# Minibinder design review: a Paenibacillus two-component protein kinase

The target is a two-component protein kinase from Paenibacillus, possibly a single domain of it.

Target sequence: MIKSMSMNNTSTVKSNEYGLSARELEVLHKLASGLRNQDIAEALFLSEGTVKNYISSTYSKLQVKGRREAARIARDSGILDHK

Starting binder sequence: SPLSPRELRAESARLILEFLKTGGLSPEQARFLRVNYQGGNQQIVEDALNKAVAARIRELRGPAAAAYDDDPPPDPEAARLRQRAFALLAAPPQ

Co-folded model of the target and the binder:
């Protein structure tokens, strides 16, 4: 069991076997919900360039090459099942 | 006066970008980043890191390289820049 725990993150222990940061989990959740990068950027108050770098880092940690596969792994692994 | 979250992100991004361009920061500047990243502002500094990497890639490749759709292809240079920035942030504060 891997837990993503930042210095001021209050989340309970979660399964995070891929080592995603809290922000990467947030980005993954939104892309898995079908949000476009522009919408993710607006929701998180980030630039699209910043979001694209988060997505690239997330894909690298998940060992995938696209959002469809990233969303599938998120569902299958349960990494997004707990709040 | 203390920095707002927006100001902290902007200053952190400026410093990380400076590091990525020149390879160095003053000890005070490096400590500023590390204390915030390892303390209560990790998400803000992570946002700044990814902003700085995007800005550096734009400097190196020009505006045309930023025209990717929602599934950006892997960019080895962005990965290297992220690794360098994370190494800076993860070092012990002095």

Every structure and binding outcome here comes from computation, not from measurement.

## Trial 1: glutamine in place of Lys51

The swap puts glutamine in place of Lys51 in the binder's third helix. The starting design has no dependable docked position, so the lysine's contacts are unknown. The variant comes out far ahead in the prediction and becomes the running best. Gln51 only grazes the target's Thr50, so the benefit may lie in removing a positive charge near the interface.

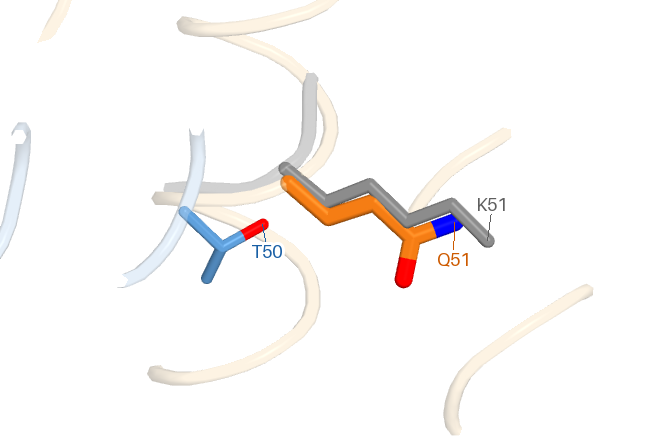
Glutamine (orange) in place of Lys51 (gray), with the target's Thr50 (blue). In every panel, a dashed line is a polar contact in that particular model; the discussion ignores those that don't recur across predictions.

## Trial 2: glutamine in place of Pro72

The binder's Pro72, a loop residue resting against the target's Lys52, becomes glutamine. The prediction puts this design ahead, and the swap is kept. Gln72 holds no lasting contact, but the binder's Asp70 gains a salt bridge to target Arg67 and its Pro74 meets target Ser56, while its Asp47 and Asp71 lose contacts. Removing the rigid proline plausibly lets the loop settle differently.

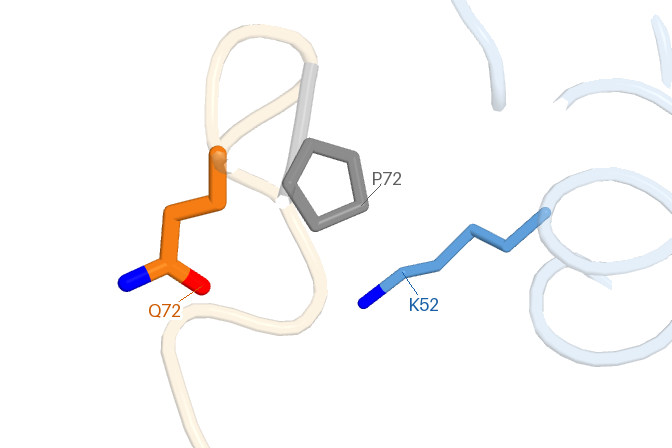
Glutamine in place of Pro72, with the target's Lys52.

## Trial 3: tyrosine in place of Pro74

In the same loop, tyrosine goes in place of Pro74, which lies against the target's Ser56 and Tyr59. This variant comes out behind the running best and is dropped. Tyr74 touches target Ser60 instead, suggesting that the larger ring cannot sit where proline does. New hydrogen bonds from binder Arg82 to target Asn53 apparently do not compensate.

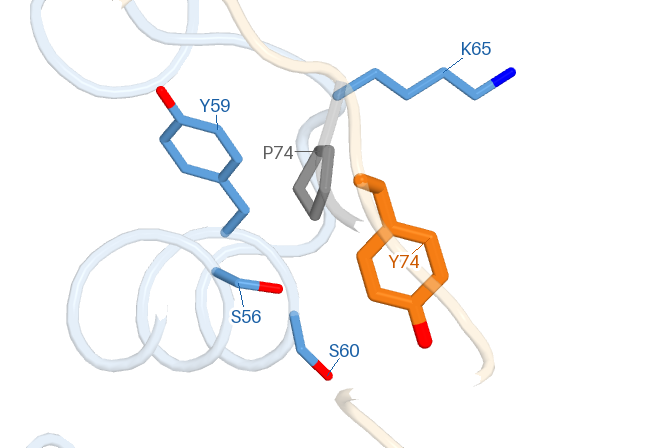
Tyrosine in place of Pro74, with the target's Ser56, Tyr59, Ser60 and Lys65.

## Trial 4: glutamine in place of Ala78

Ala78, in the binder's fourth helix, just brushes the target's Asn53. With glutamine in its place, the design falls far behind in the prediction, so alanine stays. Gln78 hydrogen-bonds to target Ser56, and binder Arg82 gains a salt bridge to target Glu24. These gains do not explain the loss, though space here may be too tight for a long side chain.

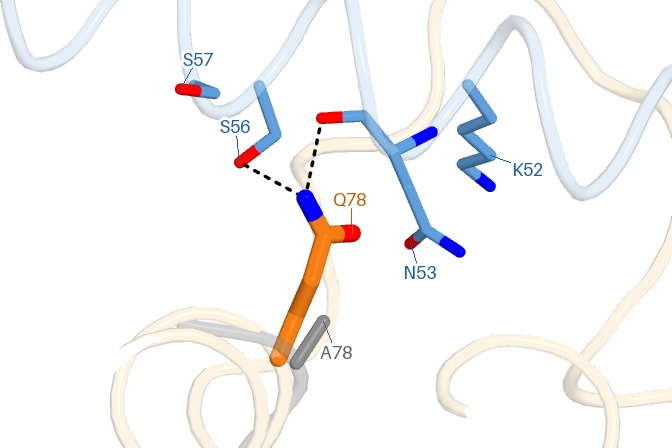
Glutamine in place of Ala78, with the target's Lys52, Asn53, Ser56 and Ser57.

## Trial 5: asparagine in place of Asp70, valine in place of Arg82

Asparagine replaces the binder's loop residue Asp70, which forms salt bridges with target Arg36 and Arg67 and hydrogen bonds with target Asn37. Valine replaces fourth-helix Arg82, which hydrogen-bonds to the target's Ser56 and touches its Ser57. The pair comes out far behind and is discarded. The binder no longer docks reliably. Disturbing two polar patches at once may be responsible, but neither swap can be blamed separately.

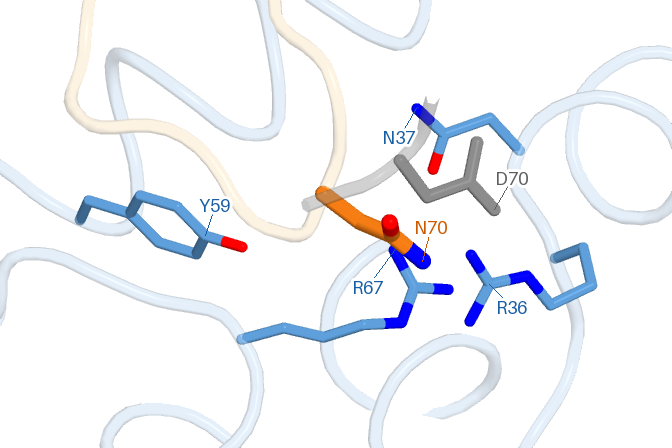
Asparagine in place of Asp70, overlaid on the earlier design's pose, with the target's Arg36, Asn37, Tyr59 and Arg67.

## Trial 6: glutamine in place of Val53

Glutamine goes in place of Val53, a third-helix residue that sits against the target's Asn53. The prediction leaves this variant far behind, and valine is retained. No trustworthy binding position remains from which to read contacts. A compact nonpolar side chain probably fits here better than a longer polar one that must shed water.

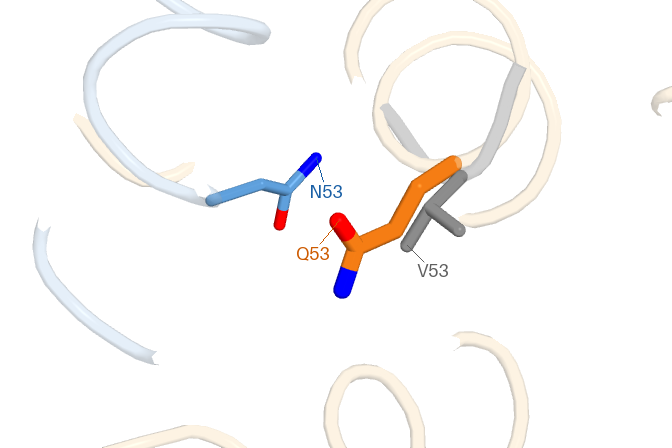
Glutamine in place of Val53, overlaid on the earlier design's pose, with the target's Asn53.

## Trial 7: leucine in place of Gln51, tryptophan in place of Asp70

The binder's Gln51, in faint contact with target Thr50, becomes leucine. Its Asp70, which engages the target's Arg36, Asn37 and Arg67, becomes tryptophan. Together they land far behind the running best, and neither is kept. Docking is again uncertain. The bulky tryptophan may crowd its site, or leucine may suit position 51 poorly; the trial cannot separate these possibilities.

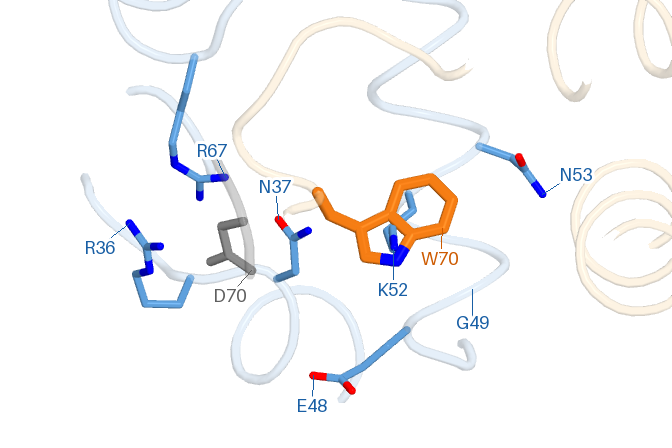
Tryptophan in place of Asp70, overlaid on the earlier design's pose, with target residues including Arg36, Asn37 and Arg67.

## Trial 8: glutamate in place of Asp70

Glutamate in place of Asp70 keeps the charge facing the target's Arg36, Asn37 and Arg67 and lengthens the side chain by one carbon. It comes out behind in the prediction, so aspartate remains. Glu70 makes the same salt bridges and hydrogen bonds, which leaves the result unexplained by contacts. The more flexible chain may cost more to hold in position.

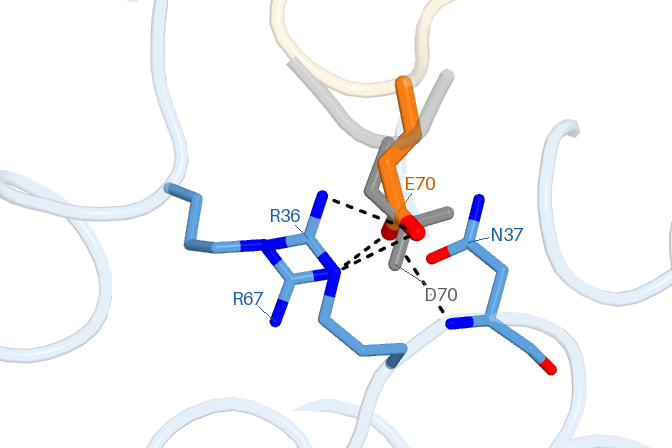
Glutamate in place of Asp70, with the target's Arg36, Asn37 and Arg67.

## Trial 9: methionine in place of Asn50

Asn50, in the binder's third helix, lies against the target's Thr50, Asn53 and Tyr54, and its backbone hydrogen-bonds to that Asn53. Methionine in its place moves the design ahead and is carried forward. Met50 preserves the backbone bond and the packing with Asn53 and Tyr54, while binder Arg82 gains a hydrogen bond to Asn53. A pliable nonpolar chain likely suits the tyrosine ring better than an amide does.

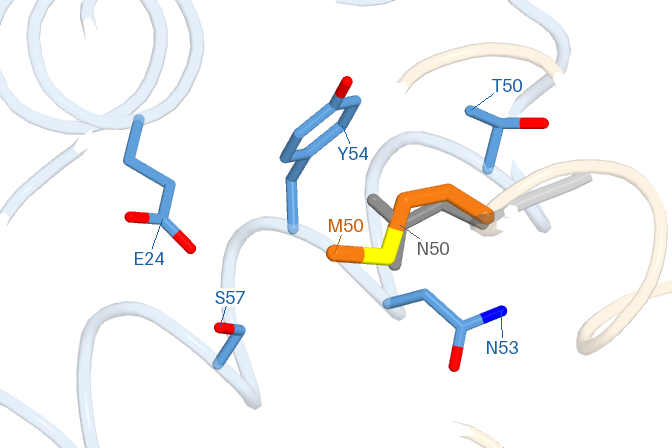
Methionine in place of Asn50, with the target's Glu24, Thr50, Asn53, Tyr54 and Ser57.

## Trial 10: glutamine in place of Glu46

Glutamine replaces third-helix Glu46, which hydrogen-bonds to the target's Ser21, touches its Tyr54 and sits near its similarly charged Glu24. In the prediction the variant comes out behind, and it is set aside. Gln46 keeps both contacts and removes the apparent repulsion, so these changes do not account for the outcome. The acid may contribute longer-range attraction to the target's basic residues.

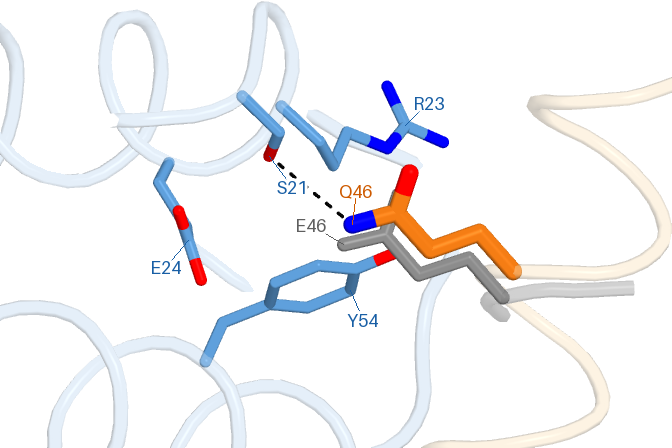
Glutamine in place of Glu46, with the target's Ser21, Arg23, Glu24 and Tyr54.

## Trial 11: asparagine in place of Ala54

The binder's Ala54, also in the third helix, nestles against the target's Gly49. Asparagine in its place ends up behind the running best and is not adopted. Asn54 still meets Gly49 but adds no hydrogen bond. Glycine lets helices approach closely, which probably favors a small partner, and asparagine is also a poorer helix former than alanine.

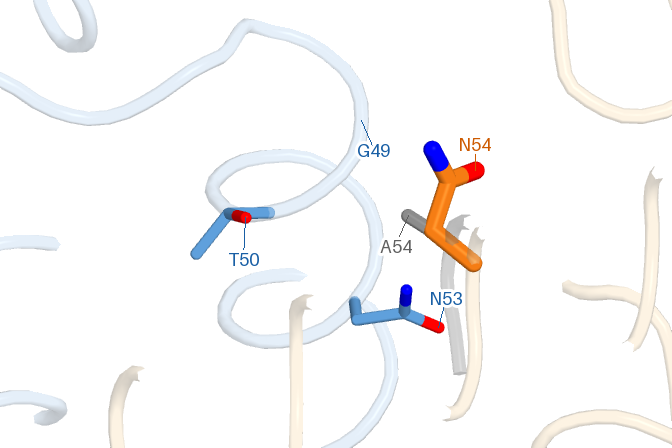
Asparagine in place of Ala54, with the target's Gly49, Thr50 and Asn53.

## Trial 12: glutamine in place of Met50, isoleucine in place of Ala78

Glutamine replaces the binder's Met50, which contacts target Asn53 and Tyr54, and isoleucine replaces its Ala78, which skims Asn53. The prediction places the combination far behind, and both swaps are dropped. The new residues keep those contacts, but binder Val53 loses target Asn53, and binder Asp70 loses its salt bridge to target Arg36 and its packing against target Asn37. Polarity at 50, bulk at 78 or both may shift the binder.

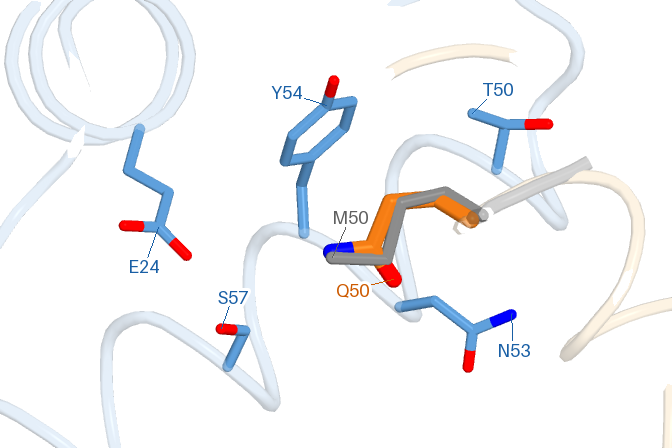
Glutamine in place of Met50, with the target's Glu24, Thr50, Asn53, Tyr54 and Ser57.

## Trial 13: aspartate in place of Tyr68, glutamate in place of Gln72

Two binder loop residues change: Tyr68, which has no lasting target contact, becomes aspartate, and Gln72, now lightly touching target Lys52, becomes glutamate. This design comes out ahead in the prediction and takes over as the running best. Glu72 forms a salt bridge with Lys52, while Asp68 finds no steady partner. The charge pair is a plausible cause, although neither swap is tested alone.

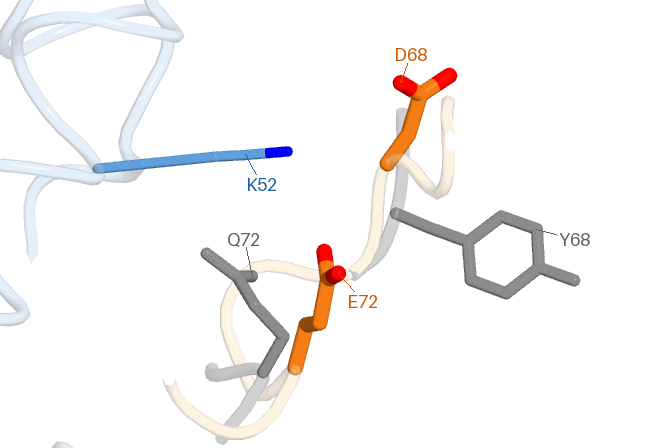
Aspartate in place of Tyr68 and glutamate in place of Gln72, with the old binder overlaid on the new pose and the target's Lys52 drawn.

## Trial 14: aspartate in place of Gln43

Aspartate goes in place of Gln43, a third-helix residue leaning on the target's Arg23. The result is about level with the running best, so glutamine stays. Asp43 still touches Arg23, but forms no salt bridge and lies near target Glu26, so attraction and repulsion may cancel. Elsewhere, binder Arg9 gains a hydrogen bond to the backbone of target Phe45, and binder Met50 loses a contact with target Thr50.

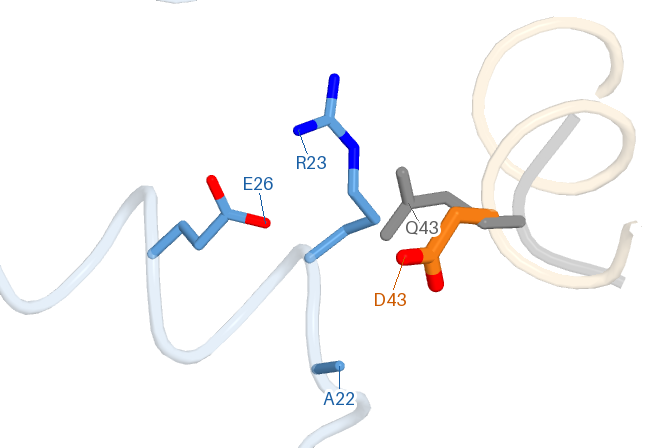
Aspartate in place of Gln43, with the target's Ala22, Arg23 and Glu26.

## Trial 15: valine in place of Arg9

Arg9, in the binder's first helix, holds its positive charge near the target's Arg23. With valine in its place the prediction hardly moves, and the swap is not kept. Val9 makes no persistent contact, while binder Pro74 meets target Ser56 and binder Asp70 nears the like charge of target Glu48. The proximity of the two arginines seems to cost little.

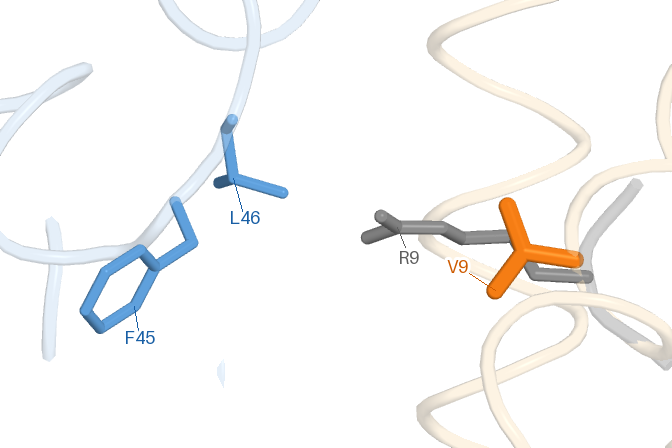
Valine in place of Arg9, with the target's Phe45 and Leu46.

## Trial 16: leucine in place of both Asp70 and Arg82

Leucine replaces the binder's Asp70, which now touches target Arg36 and Arg67 without salt bridges and hydrogen-bonds to target Asn37. Another leucine replaces its Arg82, which hydrogen-bonds to target Asn53 and Ser56. The pair comes out roughly even, leaving the running best unchanged. Leu70 lies against both arginines and Leu82 against Asn53, while binder Asp68 reaches Arg36 and hydrogen-bonds to the Asn37 backbone. Nonpolar packing and Asp68, absent from trials 5 and 7, may make up for the lost bonds.

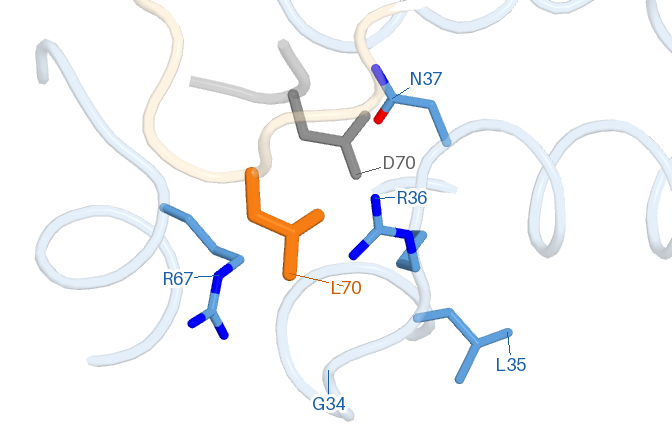
Leucine in place of Asp70, with the target's Gly34, Leu35, Arg36, Asn37 and Arg67.

## The overall best design

The design from trial 13 is the overall best, far ahead of the start in the prediction and with a confidently modelled interface. It carries methionine in place of Asn50, glutamine in place of Lys51, aspartate in place of Tyr68 and glutamate in place of Pro72.

Final binder sequence: SPLSPRELRAESARLILEFLKTGGLSPEQARFLRVNYQGGNQQIVEDALMQAVAARIRELRGPAAAADDDDEPPDPEAARLRQRAFALLAAPPQ

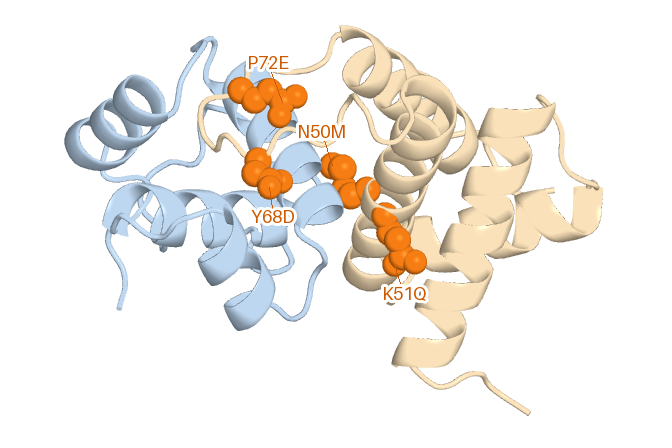
The final complex, with the target pale blue, the binder pale orange and side chains that differ from the start as orange spheres.

## What this target wants from a binder

The predictions favor a binder helix laid against the target's Gly49, Thr50, Asn53 and Tyr54. On that helix they prefer nonpolar methionine at 50, glutamine over lysine at 51, compact valine at 53 and small alanine at 54. Glutamate is preferred to glutamine at 46, facing target Ser21. The binder's Asp47 pairs with target Arg23 and hydrogen-bonds to target Tyr54, though it is never varied.

In the binder's loop, the favored arrangement has aspartate at 70 beside target Arg36, Asn37 and Arg67, proline at 74, and acids at 68 and 72 together, the latter facing target Lys52. The binder's Arg82 supplies hydrogen bonds to target Asn53 and Ser56. Neither Asp70 nor Arg82 appears indispensable, since paired leucines are tolerated in the design carrying Asp68 and Glu72.

The predictions argue against larger polar residues at binder positions 53, 54 and 78, tyrosine at 74 and a longer acid at 70. They also give no reward for removing the like charges at 9 and 46, and an added hydrogen bond, as at 78, can accompany a much poorer predicted result.